Student: A phenylalanine on one of the target's helices lies among several binder side chains at this site. The target is a bacterial DUF3305 domain-containing protein, and the binder is a nanobody, numbered sequentially rather than by an antibody scheme.

The target sequence is: MEKPSFPVAVVMQRRLTSNRWQAQVWEPHGVLSGHVGGGEPEMLVDREGVQQWLHPGFTLRLYRDEAEGYYLNVSSGSPRVFVLWQMDGERGVPLEVTVSYNEGGRWLDGGQSVDSVAMPPELFAWVGEYVEQNYRPEPRKRIKPRSFMHPKDRAAQ

The starting nanobody is: QVQLQESGGGLVQPGGSLRLSCAASGFTVSDYIMSWVRQAPGEGREWVSTISSKHGFTYYADSVEGRFTIARDNVKNTLYLLMDSLKSDDTAVYYCARIDVSETGVYPEYWGQGTQVTVSS

Predicted complex (target, then binder):
């Protein structure tokens, strides 16, 4: 069986600032489902000092050993896509995407530029079904109330 | 055979509330990913909310988060959308859908006829 994959595009946003040492700020703005195939980044928005650039051609793949990270994401109440990005000259460019809280956490711990954006609805359906089929959280004792937290917050218990 | 039948739409003032229902037959609602999708006049379809199979993880579009609640009743085999704080932008036909996830994609495999929600002063 071929491994399932999900095509996405990343929207990067640039804002102009009044700061003379940092004239512009880049950040991930969104992730869109689809937009298969290559091509150059396409500018979608250019007004009032804000530009938004569509970067097509990313593909999400799901791996069983990241299933806990997917579970933590889709069960959080606010599902996210984590975008690894960097400056390339004067532009912020996306490098990788993940829907695993654990993978996103490892990127942050490595000091890389990582931001989260809202998960597209079709991607949520896809990741959620993968979790239902491929991940079984350990049963908790019935009388032992605990909250599951984001991976970043677990060490605080 | 799979059938989905939406109801509960209507005319409501801004700030009002509605509860949509989707009666399912031919399958068990909790065994599948179920969604509410809406279509406003002259626009494409927008995914509003989704509930996953079994555990029931929930998703909400940013435009409705905090105002809408997706729920299911496994005894009645029915999906609900509880809508609070309605705005004119919520005016649309609302469809209940059973979502198929396969190696070829994610798409609504079955859906009903829709129920009209109109929010106007």
């Amino acid at each position: 069986m071929e491994k399932p994959s999900f095509p996405v595009a990343v929207v990067m946003q640039r804002r102009l600032t009044s700061n003379r040492w940092q004239a512009q700020v880049w950040e991930p703005h969104g992730v869109l489902s689809g937009h298969v195939g290559g091509g150059e980044p396409e500018m979608l928005v250019d007004r009032e000092g804000v530009q938004q650039w569509l970067h097509p051609g990313f593909t999400l793949r799901l791996y069983r050993d990241e299933a806990e990270g997917y579970y933590l994401n889709v069960s959080s109440g606010s599902p996210r896509v984590f975008v690894l990005w960097q400056m390339d000259g004067e532009r912020g460019v996306p490098l990788e995407v993940t829907v695993s809280y654990n993978e996103g956490g490892r990127w942050l711990d490595g000091g890389q530029s990582v931001d989260s954006v809202a998960m597209p609805p079709e991607l949520f359906a896809w990741v959620g079904e993968y979790v239902e089929q491929n991940y079984r959280p350990e049963p908790r004792k019935r009388i032992k109330p605990r909250s599951f937290m984001h991976p970043k917050d677990r060490a605080a218990q | 055979q799979v059938q989905l039948q939406e109801s509960g739409g209507g005319l409501v003032q801004p700030g009002g509330s509605l509860r949509l229902s989707c009666a399912a037959s031919g399958f068990t609602v909790s065994d599948y990913i179920m969604s509410w999708v809406r279509q406003a006049p002259g626009e494409g379809r927008e995914w509003v909310s989704t509930i996953s199979s079994k555990h029931g993880f929930t998703y909400y579009a940013d435009s409705v988060e905090g105002r809408f609640t997706i729920a299911r009743d496994n005894v009645k085999n029915t999906l609900y959308l509880l809508m609070d704080s309605l705005k004119s932008d919520d005016t649309a036909v609302y469809y209940c859908a059973r979502i198929d996830v396969s190696e070829t994609g994610v798409y609504p495999e079955y859906w009903g006829q829709g129920t009209q929600v109109t929010v106007s002063s």

Tutor: Every structure and binding outcome here is computed from modelled interfaces, and none is measured.

Student: The first variant has tyrosine in place of Ser53, a CDR2 residue that only grazes the target's Glu129 and Glu132. Is it predicted to bind more strongly than the start?

Tutor: No, predicted binding weakens greatly, and no reliable bound arrangement emerges. There is probably too little room for a ring so close to the target helix.

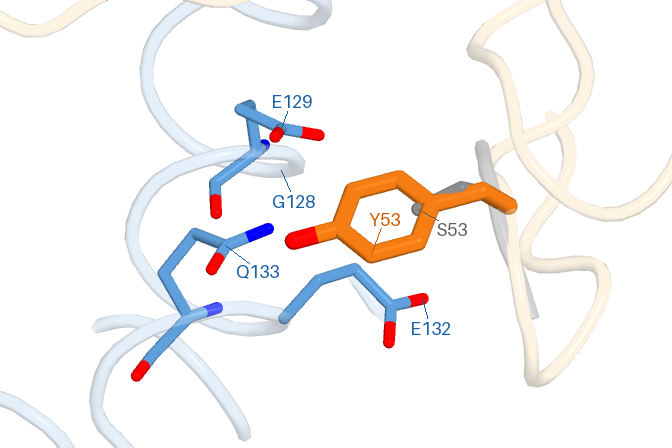
Tyrosine in place of Ser53 is laid onto the starting pose, with the old side chain gray, the new one orange, and target Gly128, Glu129, Glu132 and Gln133 blue. The close-ups each come from a single predicted structure, whose polar contacts are dashed; the discussion ignores those that don't recur across predictions.

Student: Back on the start, take aspartate in place of Ser53, valine in place of Thr58, phenylalanine in place of Tyr59 and arginine in place of Ile99. Tyr59 rests against target Pro120, Pro121 and Phe124, while Thr58 and Ile99 skim target Phe124 and Ala125, respectively. Does this hurt or help?

Tutor: It hurts predicted binding badly, leaving the nanobody's placement uncertain. Aspartate may be repelled by the two target glutamates beside it, but any of these edits could contribute.

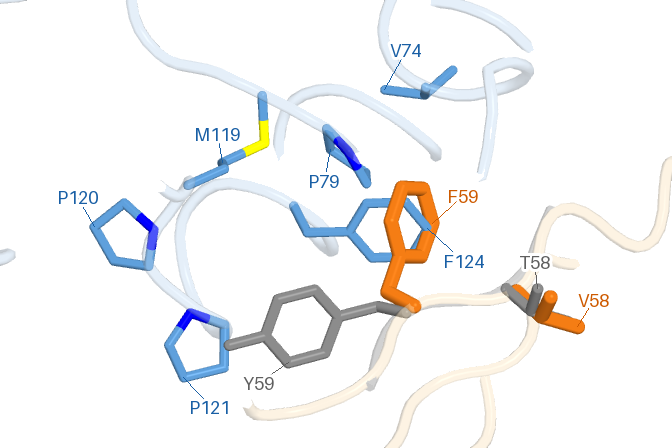
Phenylalanine in place of Tyr59 and valine in place of Thr58 are overlaid on the starting pose near target Pro120, Pro121 and Phe124.

Student: His55 in CDR2 lies against target Glu132 and hydrogen-bonds to it. Does lysine in place of His55 cost us anything?

Tutor: No, it gains a great deal of predicted binding and becomes the running best. Lys55 forms a salt bridge with Glu132, probably because lysine holds a positive charge that histidine mostly lacks at neutral pH. Binder Tyr59 also gains contact with target Pro79 and Met119, hydrogen-bonding to the latter's backbone. In exchange, binder Ser52 loses its hydrogen bond to Glu132, and binder Trp47 and Phe57 lose contact with target Glu122 and Val131, respectively.

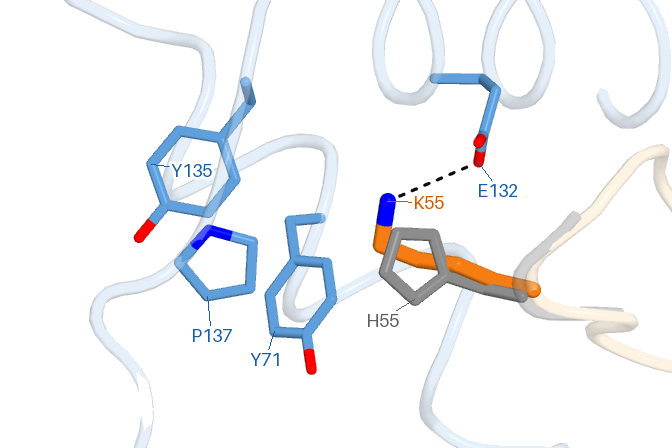
Lysine in place of His55 is shown with target Tyr71, Glu132, Tyr135 and Pro137.

Student: Now take lysine in place of Ser53, isoleucine in place of Lys55, valine in place of Tyr59 and leucine in place of Glu103. In the running best, Ser53 hydrogen-bonds to target Glu129, and Glu103 in CDR3 sits near the like charge of target Glu2. Does stronger binding result?

Tutor: No, binding is expected to be far weaker, and the complex is poorly defined. Removing both the salt bridge and the tyrosine's broad contact plausibly outweighs any relief of repulsion.

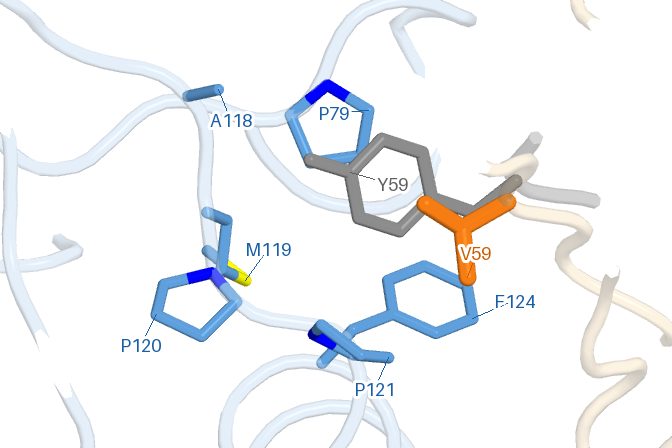
Valine in place of Tyr59 is shown with target Pro79, Met119, Pro121 and Phe124.

Student: Phe57 in CDR2 nestles against target Tyr71, Val74, Ser75 and Phe124. Say whether alanine in place of Phe57 hurts or helps.

Tutor: It hurts severely in the prediction, with no dependable docking. A methyl group probably cannot cover the largely hydrophobic patch that the ring covers.

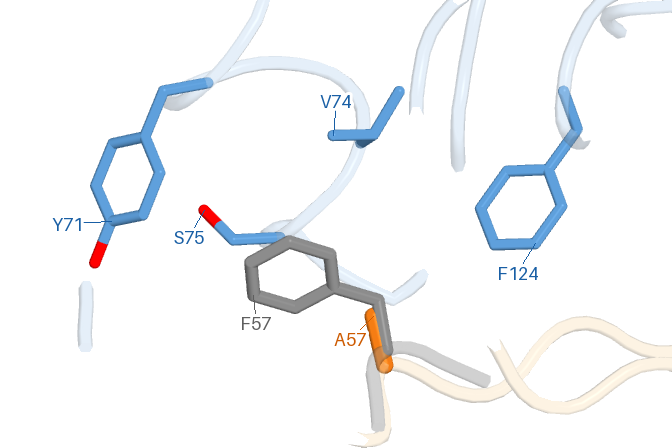
Alanine in place of Phe57 is laid onto the running best's pose beside target Tyr71, Val74, Ser75 and Phe124.

Student: Val106 in CDR3 leans on target Glu122 and Trp126. Is there a cost to leucine in place of Val106?

Tutor: Yes, much of the predicted binding is lost, along with any clear placement. Both residues are hydrophobic, so shape is the likely issue: leucine reaches farther and branches later than valine.

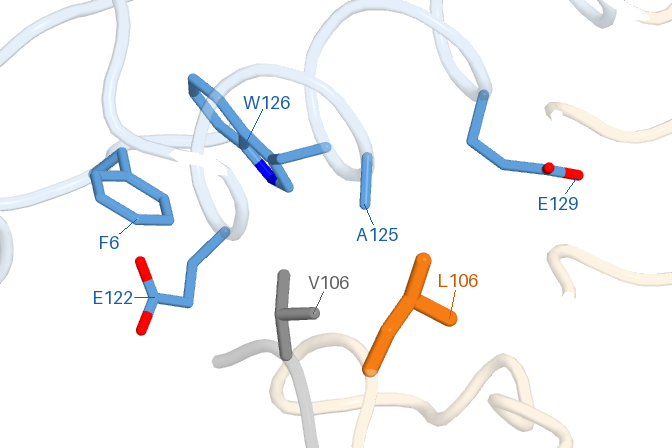
Leucine in place of Val106 is overlaid on the running best's pose near target Glu122, Ala125 and Trp126.

Student: Thr104 in CDR3 just brushes target Ser5. Does aspartate in place of Thr104 strengthen binding?

Tutor: No, computed binding weakens sharply, and no trustworthy complex results. So slight a contact doesn't explain that, though added negative charge may be unwelcome at this glutamate-rich site.

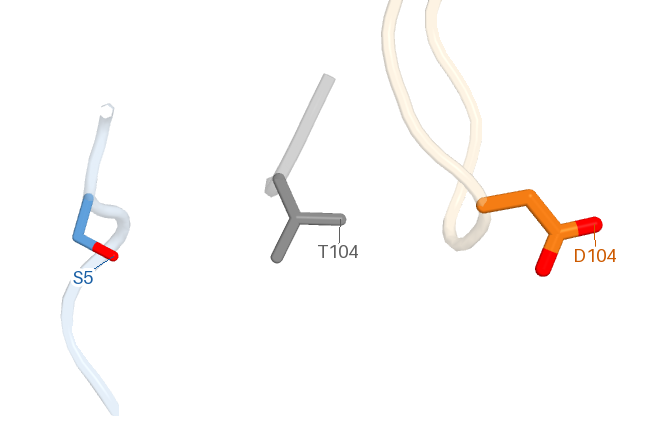
Aspartate in place of Thr104 is laid onto the running best's pose beside target Ser5.

Student: Consider valine in place of Lys54, arginine in place of Lys55, arginine in place of Tyr59 and isoleucine in place of Val106. Both lysines meet target Glu132, Tyr59 covers the patch around target Met119, and Val106 touches target Glu122 and Trp126. Do these hurt or help?

Tutor: They hurt modelled binding heavily, and the interface is unresolved. Arginine may be a poor match for the nonpolar patch under Tyr59, but the edits can't be judged separately.

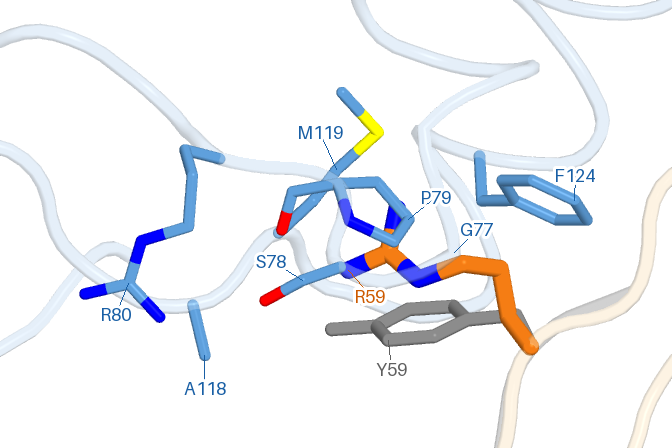
Arginine in place of Tyr59 is overlaid on the running best's pose near target Pro79, Arg80, Met119 and Phe124.

Student: Next come leucine in place of Ile33, aspartate in place of Ser53, tyrosine in place of Phe57 and alanine in place of Val106. Ile33 in CDR1 touches target Ala125, and the others meet target Glu129, the Val74 patch and Trp126, respectively. Do we lose anything?

Tutor: Yes, the predicted loss is large, with no settled binding geometry. Possible causes include an acid facing Glu129, a hydroxyl pushed into a hydrophobic patch and reduced contact with Trp126.

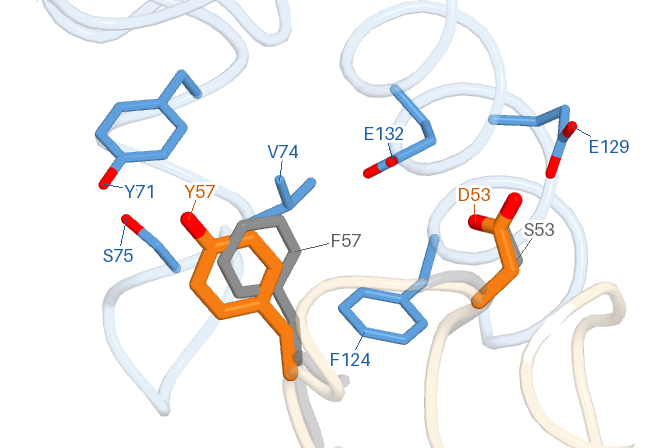
Tyrosine in place of Phe57 and aspartate in place of Ser53 are laid onto the running best's pose near target Tyr71, Val74, Glu129 and Glu132.

Student: What about tryptophan in place of Ile33, leucine in place of Thr50, threonine in place of Phe57 and leucine in place of Tyr59? Ile33 meets target Ala125, and the three CDR2 residues all touch target Phe124. Is binding stronger?

Tutor: No, it is predicted to be much weaker, without a credible fit. Stripping two rings from CDR2 probably leaves gaps, while tryptophan may crowd the target helix.

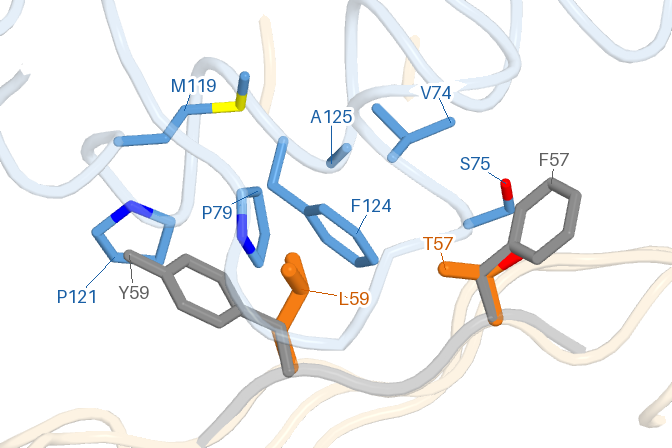
Leucine in place of Tyr59 and threonine in place of Phe57 are overlaid on the running best's pose near target Val74, Pro79, Met119 and Phe124.

Student: Another variant has proline in place of Ser53, phenylalanine in place of Lys55, threonine in place of Ser102 and alanine in place of Glu103. The first two positions bond to target Glu129 and Glu132, Ser102 grazes target Trp126, and Glu103 is near target Glu2. Does it hurt or help?

Tutor: It hurts greatly in the prediction, and the new contacts can't be trusted. Proline and phenylalanine cannot replace the side-chain bonds to those two glutamates, which may account for it.

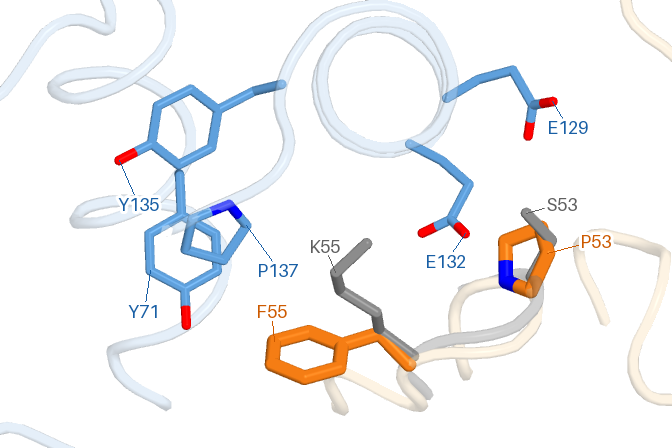
Phenylalanine in place of Lys55 and proline in place of Ser53 are laid onto the running best's pose near target Glu129, Glu132 and Tyr135.

Student: Thr58 makes only glancing contact with target Phe124. Does lysine in place of Thr58 cost anything?

Tutor: No cost; predicted binding holds about level, and the running best stays as it is. Lysine merely skims target Gly77 and Phe124, suggesting a peripheral position with room to spare.

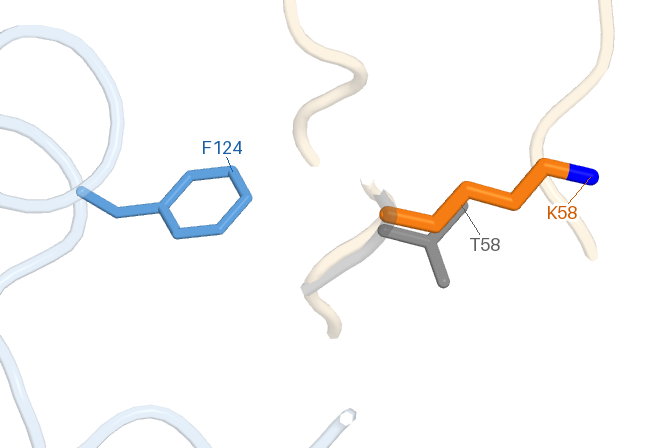
Lysine in place of Thr58 is shown beside target Phe124.

Student: Suppose we combine threonine in place of Ser52, arginine in place of Lys55, lysine in place of Thr58 and alanine in place of Glu103. Ser52 has no consistent target contact, while the others lie by target Glu132, Phe124 and Glu2, respectively. Does this bind more strongly than the running best?

Tutor: Yes, stronger binding is predicted, and all four edits carry forward. Arg55 keeps the salt bridge to Glu132 and hydrogen-bonds to the backbones of target Val131 and Tyr135. Ala103 rests against Glu2, and its backbone hydrogen-bonds to target Trp126 and the backbone of target Ser5. Binder Ser102 adds a backbone hydrogen bond to Trp126, and binder Val106 reaches target Ala125. Thr52 meets Phe124 as binder Phe57 leaves it, and Lys58 stays peripheral.

Arginine's extra hydrogen-bond donors may help, and removing an acid may let CDR3 settle closer, but neither effect is isolated.

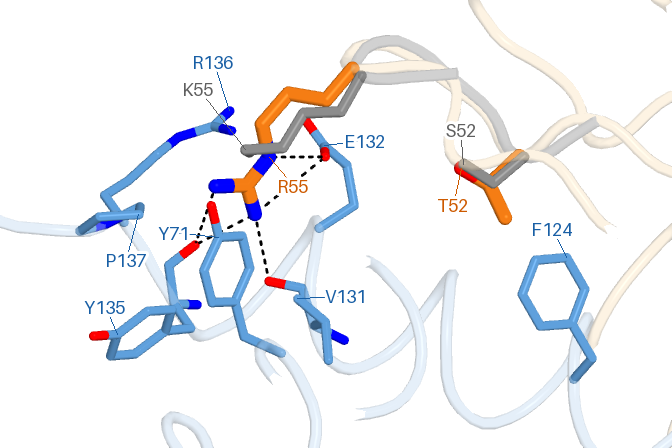
Arginine in place of Lys55 and threonine in place of Ser52 are shown with target Phe124, Val131, Glu132 and Tyr135.

Student: Ser53 still hydrogen-bonds to target Glu129. Say whether proline in place of Ser53, alone, hurts or helps.

Tutor: It hurts predicted binding badly, leaving no convincing complex. Proline removes the hydroxyl and constrains the backbone, and either could unsettle CDR2. Every replacement tried here is consistent with a need for a small, neutral hydrogen-bond donor.

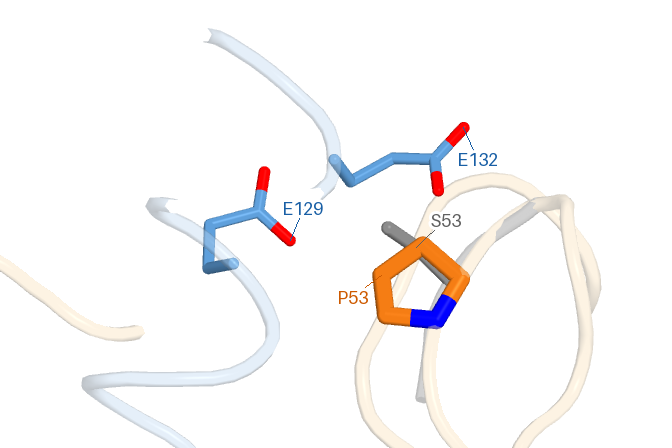
Proline in place of Ser53 is overlaid on the running best's pose near target Glu129 and Glu132.

Student: Phe57 now sits against target Tyr71, Val74 and Ser75. Does leucine in place of Phe57 cost us anything?

Tutor: Yes, computed binding falls steeply, and the docking becomes uncertain. Together with the alanine variant, this suggests that the patch needs the size and flat shape of the ring as well as hydrophobicity.

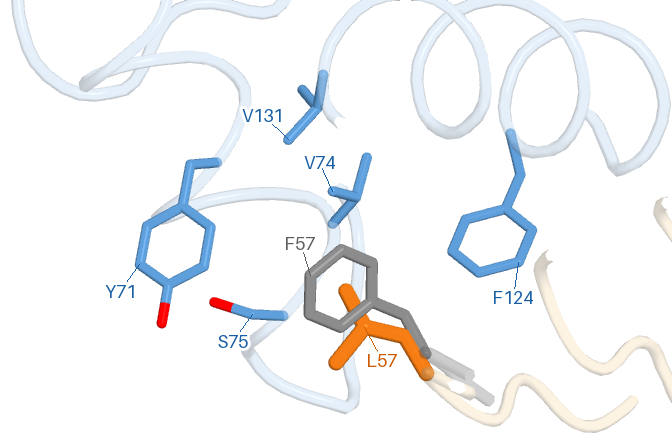
Leucine in place of Phe57 is laid onto the running best's pose beside target Tyr71, Val74, Ser75 and Phe124.

Student: Which design ranks highest overall?

Tutor: The one with threonine in place of Ser52, arginine in place of His55, lysine in place of Thr58 and alanine in place of Glu103. Its interface is confidently modelled, and it is predicted to bind far better than the start.

Its sequence is: QVQLQESGGGLVQPGGSLRLSCAASGFTVSDYIMSWVRQAPGEGREWVSTITSKRGFKYYADSVEGRFTIARDNVKNTLYLLMDSLKSDDTAVYYCARIDVSATGVYPEYWGQGTQVTVSS

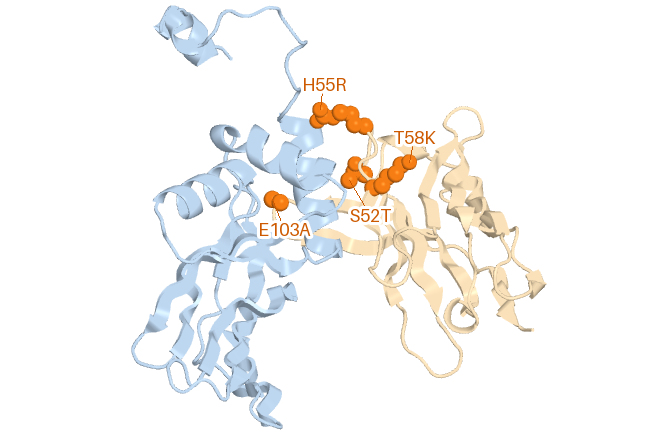
The whole final complex shows the target in pale blue and the binder in pale orange, with side chains that differ from the start as orange spheres.

Student: So what does this target want from a binder?

Tutor: The predictions favor a long, positive side chain at binder position 55 facing target Glu132, serine at 53 for target Glu129, phenylalanine at 57 on the patch around target Val74, and compact valine at 106 against target Trp126. Tyrosine at 59 by target Met119, threonine at 52 on target Phe124 and a small, uncharged residue at 103 near target Glu2 also appear favored, though that evidence comes from combined edits. Position 58 accepts threonine or lysine.

They argue against bulk or proline at 53, smaller side chains at 57 and aspartate at 104, and probably against other acids facing this acidic surface. Even conservative edits call for care, since leucine fares poorly at both 57 and 106.